# Reworking a nanobody against Trichuris major sperm protein

The starting design was a 125-residue nanobody with no settled place on its target, major sperm protein from Trichuris: modelling could not say with confidence how the two fitted together. All the structures and binding effects described here were computed, and none was measured.

Target sequence: MAAQDEVKTQPDKRFSFNAPYSKDQVYAIRLTDDGPKPVMWTIQSTAPDRIKFSAENGYLPPTESTNVTVTLNPFEFKDGLNDRFNIEWINVPDDGPKAFDMEYMQKCDVIKKKVITIHYNL

Starting nanobody: QVQLVESGGGSVQAGGSLRLSCAASGKTLDIYDMGWFRQAPGKEREGVAALYTFSGRTYYADSVKGRFTVSLDNAKNTVYLQMNSLKPEDTALYYCAAFNVTVVKKLLAENVDYWGQGTQVTVSA

Predicted complex (target, then binder):
Amino acid sequence: MAAQDEVKTQPDKRFSFNAPYSKDQVYAIRLTDDGPKPVMWTIQSTAPDRIKFSAENGYLPPTESTNVTVTLNPFEFKDGLNDRFNIEWINVPDDGPKAFDMEYMQKCDVIKKKVITIHYNL
Amino acid sequence: QVQLVESGGGSVQAGGSLRLSCAASGKTLDIYDMGWFRQAPGKEREGVAALYTFSGRTYYADSVKGRFTVSLDNAKNTVYLQMNSLKPEDTALYYCAAFNVTVVKKLLAENVDYWGQGTQVTVSA
């Protein structure tokens, strides 16, 4: 049984970059809070030295969306990469913080996650 | 449609060792964190160990810390639980679990998305 994910993303399961890999590429991932409570969220990648995000964390009220810019810096492409984005979030109770709060999030017993695989088109 | 199949259970004397295996389907280890739970007769299912596959961090229940080790083999799509210095109180049905939880102070069954069928471990005095 898969739990209902409050955070929806576009793209959902796969994020693609395109050759050539000799210049910066700029894309976006859209995060939506599809649940009844606000969420605090973070995003990370397995390649932080070449993949940069315009925001690495945030706060989303119910039904709202945000676009996170994803920049891929130039790098020497090698076949066989297995990179991913990891998006983590918690539901924020009504009397909880009204903005992202790292200490609050780190004290939570349960943090939900979503993994998006990265595809490097040739 | 995650499928998890445990193996490696059996009977050993106290002080002995066993290694449990959990074969996972498809890209399960790329997406989910993995863990082991156990259930002794008449008790609730309790979390034993977890591997947070993105970060590589591990969790162990206090009762098994220092004796049990969780690990993975990506090529075989398999998670292991190495159990050393086994005690009679380790006797239980052991379950492999997959879950979408990154940070947990206590590994809870309610947060598990997929379960294996379990493998029996029996430790005699």
């Amino acid at each position: 049984m898969a739990a209902q994910d409050e955070v929806k993303t576009q793209p959902d399961k796969r994020f693609s970059f395109n050759a050539p890999y000799s210049k910066d590429q700029v894309y976006a991932i859209r995060l939506t809070d599809d649940g009844p409570k606000p969420v605090m969220w973070t995003i990370q990648s397995t390649a932080p030295d070449r993949i940069k995000f315009s925001a690495e964390n945030g706060y989303l009220p119910p039904t709202e969306s945000t676009n996170v810019t994803v920049t891929l810096n130039p790098f020497e492409f090698k076949d066989g990469l297995n990179d991913r984005f990891n998006i983590e979030w918690i539901n924020v109770p009504d009397d909880g913080p009204k903005a992202f709060d790292m200490e609050y999030m780190q004290k939570c017993d349960v943090i939900k996650k979503k993994v998006i695989t990265i595809h490097y088109n040739l | 449609q995650v499928q998890l199949v445990e193996s490696g259970g059996g009977s050993v004397q106290a002080g002995g060792s066993l290694r449990l295996s959990c074969a996972a389907s498809g890209k399960t280890l790329d997406i989910y964190d993995m863990g082991w739970f156990r259930q002794a007769p008449g008790k609730e299912r309790e979390g034993v160990a977890a591997l947070y596959t993105f970060s590589g961090r591990t969790y162990y229940a206090d009762s098994v810390k220092g004796r049990f080790t969780v690990s993975l083999d990506n090529a075989k799509n398999t998670v292991y639980l190495q159990m050393n210095s086994l005690k009679p109180e380790d006797t239980a049905l052991y379950y492999c679990a997959a879950f979408n939880v990154t940070v947990v102070k206590k590994l809870l069954a309610e947060n598990v998305d997929y379960w294996g069928q379990g493998t029996q471990v029996t430790v005699s005095a």

Residues are numbered sequentially along each chain, not by an antibody scheme. Every round made substitutions in the nanobody's binding loops (CDR1, CDR2 and CDR3) and was compared with the baseline, the best design up to that point.

## Across the three loops

Round 1 paired F54L in CDR2 with T102I in CDR3 and gave a predicted loss. An aromatic ring became a smaller aliphatic group, and a threonine gave up its hydroxyl. Neither design could be placed reliably, so no particular contact could be blamed.

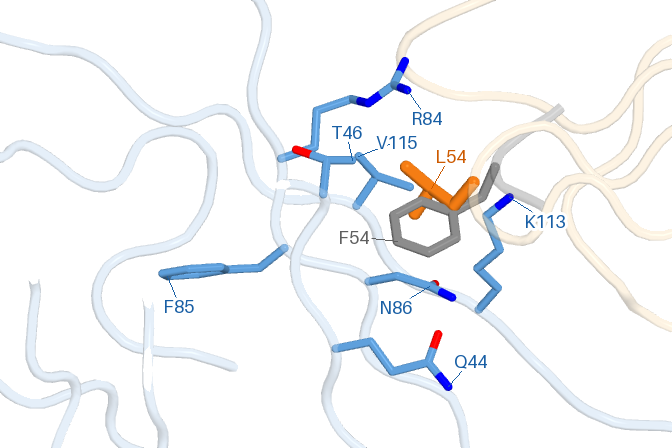
The F54L site with target residues including Q44, R84 and N86, with the old side chain in gray, the new one in orange and the target's residues in blue. In every panel, a dashed line is a polar contact in that particular model; the text counts only contacts that most of the models share.

In round 2, D30S and I31T in CDR1 joined N100Q in CDR3, for another predicted loss. CDR1 shed a negative charge and some hydrophobic surface, and the amide at 100 grew longer, but the nanobody's position stayed uncertain.

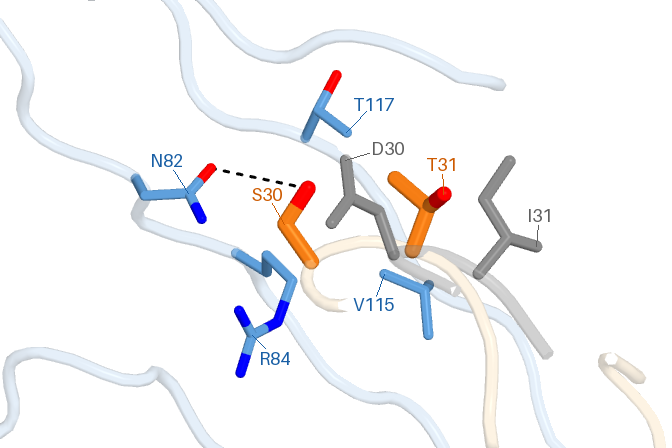
D30S and I31T with target N82, R84, V115 and T117.

Round 3 tried D30S alone, and it too was a predicted loss. Removing that acid was not enough to settle the starting nanobody on the target.

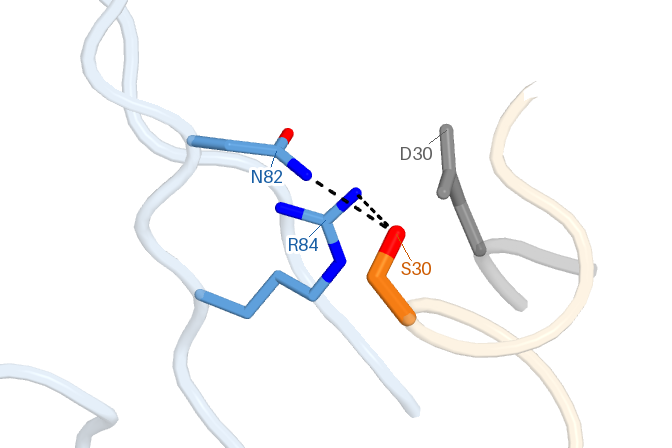
D30S with target N82 and R84.

Y32K, F54L and Y114I made up round 4, which ended in a predicted loss. Each loop lost an aromatic residue. Such rings often supply broad packing surfaces, though without a trustworthy complex that explanation remained a guess.

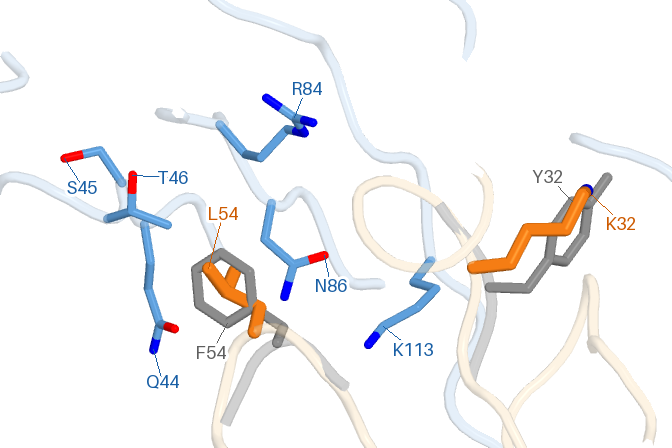
F54L and Y32K with target residues including Q44, T46, R84 and K113.

## Around the middle of CDR3

Round 5 introduced T102F and V103M and left predicted binding about the same. Larger hydrophobic side chains here produced no definite binding mode, and the starting design remained the baseline.

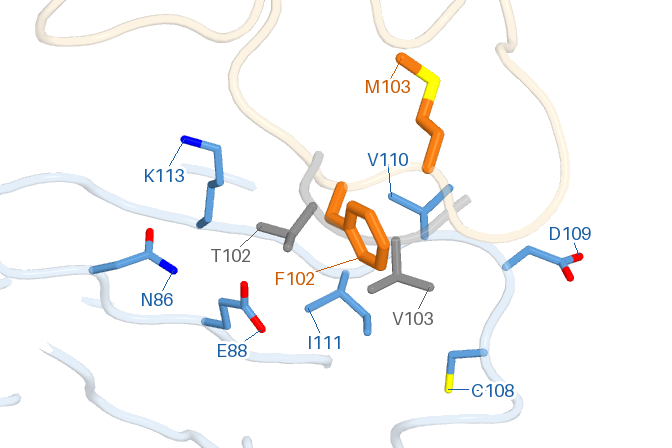
T102F and V103M with target residues including E88, V110 and I111.

With V103Y and K105N, round 6 brought a predicted loss. CDR3 gained a ring and lost a positive charge, and there were still no dependable contacts to interpret.

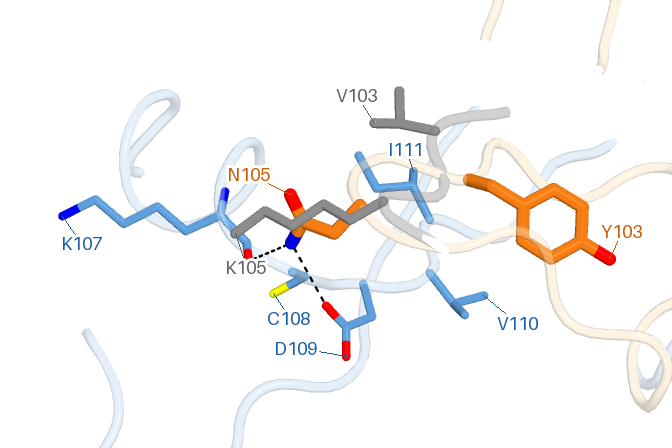
V103Y and K105N with target residues K107 through I111.

Round 7 combined F54Y, T102S and K105D, and the result was a predicted loss. The substitutions added a hydroxyl in CDR2, trimmed a methyl group in CDR3 and reversed a charge there. The pose remained doubtful, and their effects could not be separated.

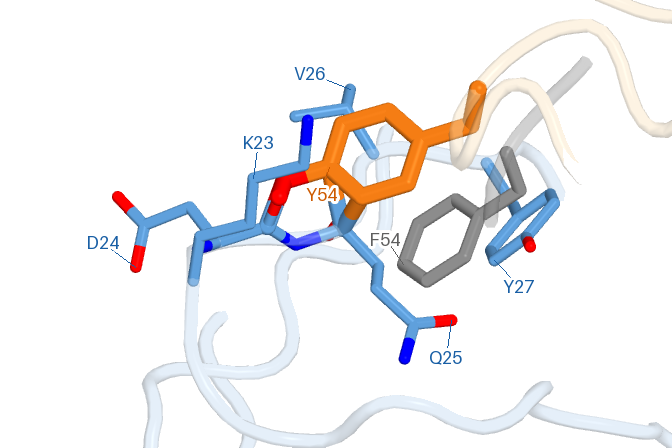
F54Y with target residues K23 through Y27, the old binder laid onto the new pose.

I31S and T102Y, in round 8, also came out as a predicted loss. A small polar residue in CDR1 and a large aromatic one in CDR3 left the placement unresolved, and neither was kept.

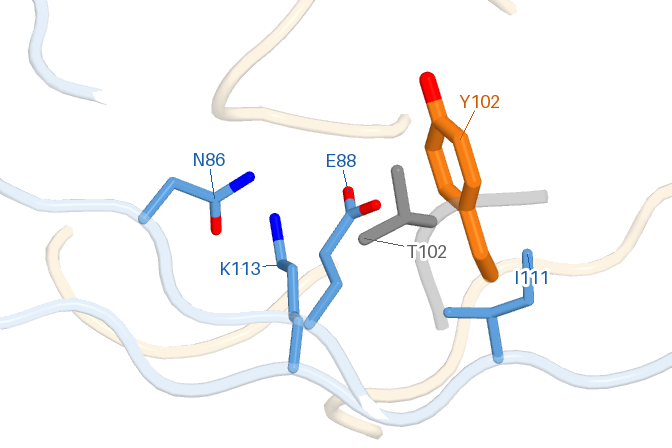
T102Y with target N86, E88, I111 and K113.

## CDR1, CDR2 and their surroundings

Round 9 brought together D30S, I31T and Y52N and produced a large predicted gain. The nanobody now took up a well-defined position. Its S30 grazed target R84 and V115, its T31 brushed target V115, and its N52 lay just within reach of target E88 and K113.

Such light contacts hardly explained so large a change. Y52N was the only substitution not seen in an earlier round, and removing a bulky tyrosine may have let the loops approach the target. It was never tried alone, however, so the credit belonged to the combination. All three substitutions entered the baseline.

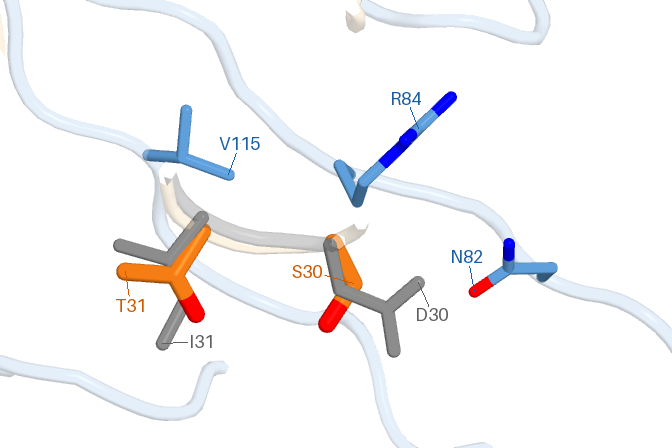
D30S and I31T with target N82, R84 and V115.

Round 10 made one substitution, D33K, and took a large predicted loss. The nanobody's D33 had rested against target K113 and formed a salt bridge with it. With lysine there, the complex could no longer be modelled confidently. The likely reason was that an attraction between opposite charges had become a repulsion between positive ones.

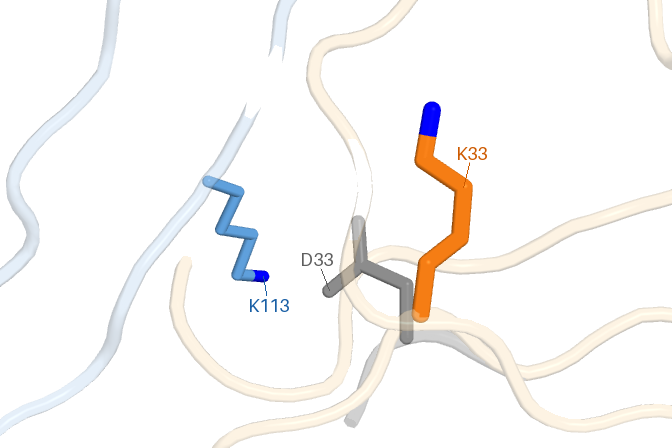
D33K with target K113, the variant laid onto the earlier design's pose.

S55D in CDR2 and L108E in CDR3 gave round 11 a predicted gain. Nanobody position 55 had no consistent contact with the target before or after, and the faint touch of its L108 on target D109 disappeared with glutamate. The contacts therefore did not explain the result. Extra negative charge may have suited a target surface rich in lysine and arginine, and both substitutions were carried forward.

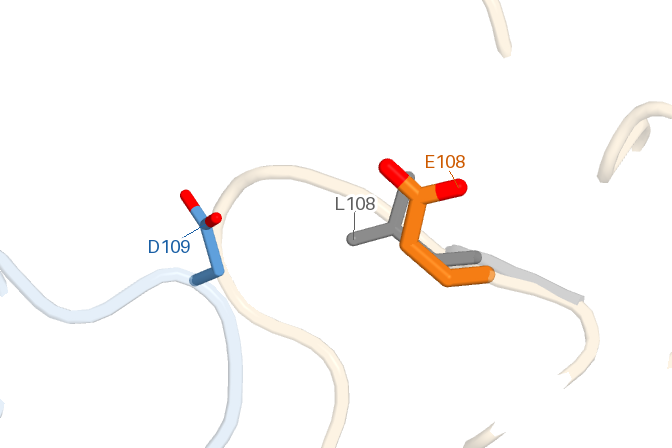
L108E with target D109.

Round 12 tested S30K, D33E and K105E, which led to a large predicted loss. In the baseline, S30 had skimmed target N82, R84 and V115, while D33 held its salt bridge to target K113. The nanobody's K105 had lain against target K107, hydrogen-bonded to that residue's backbone, and made a backbone-to-backbone bond with target D109.

The variant had no reliable pose. A lysine near target R84, a longer acid at the salt bridge and a new acid near target D109 were all plausible causes.

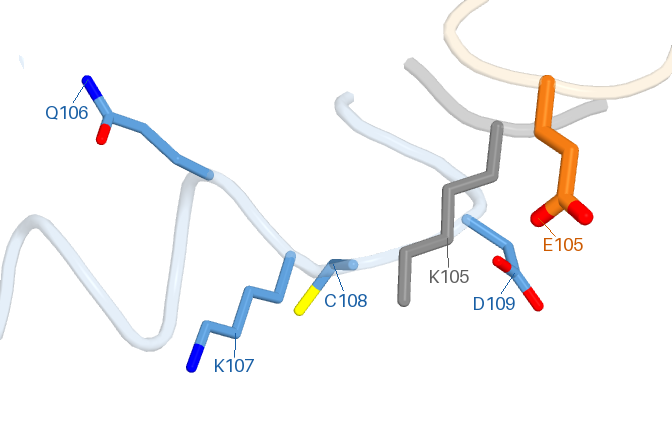
K105E with target Q106, K107, C108 and D109.

## The CDR3 backbone and the target strand

In round 13, V101L and T102V resulted in a predicted loss. Leucine at 101 leaned on target V110 just as valine had. Valine at 102 kept the backbone bond to target I111 and packed against target E88 and K113, but it lacked the hydroxyl with which threonine had hydrogen-bonded to E88.

Elsewhere, the nanobody's F54 lost its packing against target R84, which its S30 now met instead. Its N100 lost a backbone bond to target K113, and its D55 came close to the like-charged target E88. Leaving that glutamate beside a nonpolar group may have contributed, although the two substitutions were not tested separately.

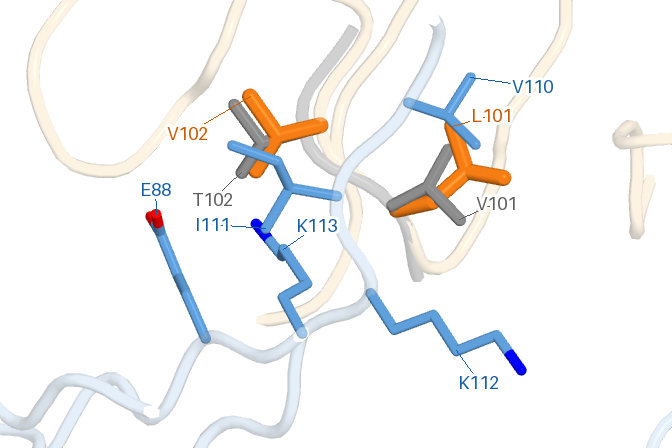
T102V and V101L with target E88 and V110 through K113.

Round 14 applied S30E and V112M, and a large predicted loss followed. Nanobody position 30 stayed at the fringe, now lightly touching target R84, V115 and T117. Position 112, previously without a stable contact, just reached target M1.

The clearer changes lay elsewhere. The nanobody's T31 packed against target V115, its N52 hydrogen-bonded to target K113, and its T53 backbone bonded to target R84. Meanwhile, its V104 and K105 lost their backbone bonds to target D109, and K105 came away from target K107. Loosening this end of CDR3 probably outweighed the additions.

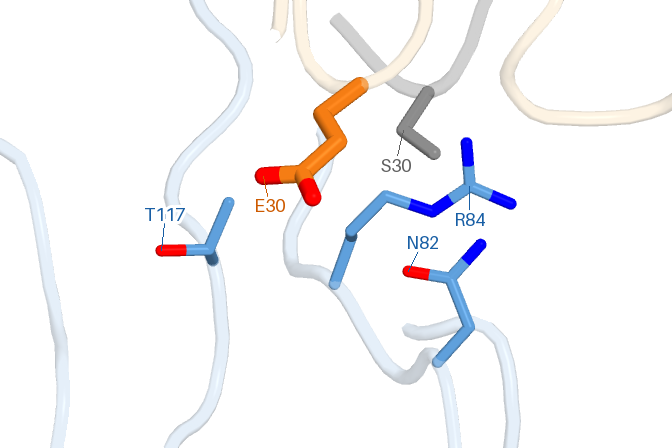
S30E with target N82, R84 and T117.

D33Y, N100D and V103I were the substitutions of round 15, another large predicted loss. Beforehand, the nanobody's D33 had paired with the charge of target K113, its N100 had bonded to the same residue through the backbone, and its V103 had only brushed target D109 and V110. Afterwards the binding mode was uncertain. Tyrosine cannot form the salt bridge, which made D33Y a reasonable suspect given round 10, but the other substitutions could also have mattered.

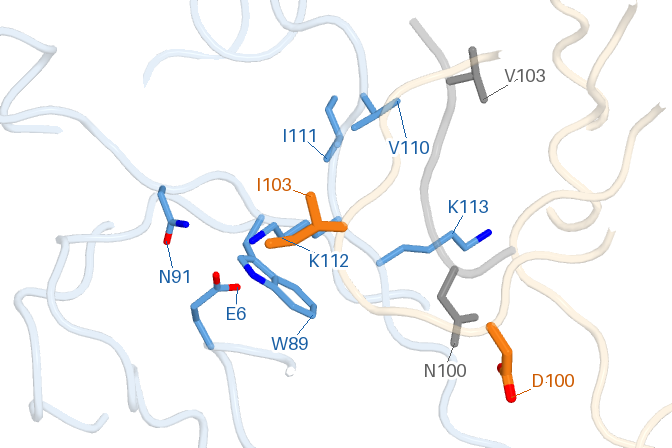
V103I and N100D with target residues including E6 and V110 through K113, the variant laid onto the earlier design's pose.

Round 16 consisted of N100K alone and yielded a predicted gain. Lysine kept asparagine's backbone bond to target K113 and showed no new contact of its own. In the other loops, however, T31 settled against target V115, N52 hydrogen-bonded to target K113, and the T53 backbone bonded to target R84.

The same contacts had appeared in round 14, but this time CDR3 kept its backbone bonds to target D109. Lysine may have helped all three loops seat together, though the contacts did not reveal how. N100K joined the baseline.

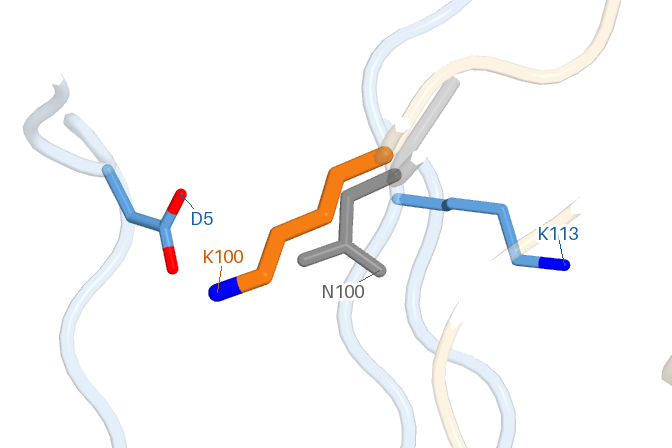
N100K with target D5 and K113.

For round 17, R57Y, V101W and T102I together caused a large predicted loss. The nanobody's R57 had formed a salt bridge with target E88, its V101 had sat against target V110, and its T102 had bonded to target E88 and the backbone of I111. The variant could not be positioned with confidence. It had lost these polar partners for E88, and tryptophan may have been too bulky at 101. Either change could have unseated it.

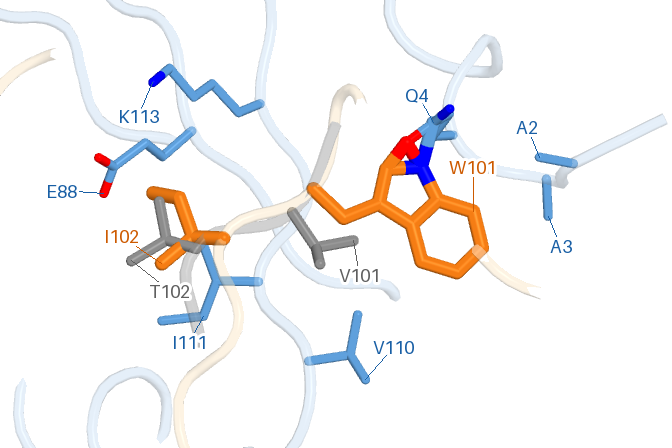
V101W and T102I with target residues including A3, E88, V110, I111 and K113.

## The whole interface

The best design overall came from round 16 and represented a large predicted gain over the start. It carried D30S, I31T, Y52N, S55D, N100K and L108E, and its interface was modelled with confidence.

Final nanobody: QVQLVESGGGSVQAGGSLRLSCAASGKTLSTYDMGWFRQAPGKEREGVAALNTFDGRTYYADSVKGRFTVSLDNAKNTVYLQMNSLKPEDTALYYCAAFKVTVVKKLEAENVDYWGQGTQVTVSA

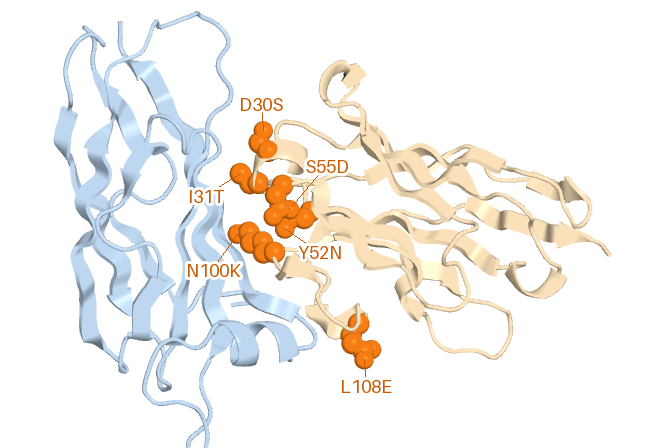
The whole final complex, with the target in pale blue, the binder in pale orange and the side chains that differ from the start as orange spheres.

The predictions favored a CDR3 that ran alongside the target from D109 to K113, joined backbone to backbone. Nanobody K100 bonded to target K113, T102 to target I111, and V104 and K105 to target D109. Compact hydrophobic side chains accompanied this pairing, with V101 against target V110 and V104 against target Q106 and I111. Lysine was preferred over asparagine at 100, and the lysine at 105 lay along target K107.

Around that strand, the favored design gave the target's charges suitable partners. Target K113 met an aspartate at nanobody position 33 and a small amide at 52, while target E88 met an arginine at 57 and a hydroxyl at 102. The nanobody's F54 spread its ring across target Q44 to T46 and R84 to N86, and its small T31 fitted against target V115. The case for acids at nanobody positions 55 and 108 was less clear, since they arrived together and E108 ended up near the like charge of target D109.

The clearest thing to avoid, according to the predictions, was a positive charge at nanobody position 33. Evidence from combined substitutions also argued against other replacements of D33, long charged residues at 30, removing the ring at 54 or the lysine at 105, enlarging V101, and depriving target E88 of its polar partners. New contacts in CDR1 and CDR2 went with better predicted binding when the salt bridges and the CDR3 backbone pairing stayed intact.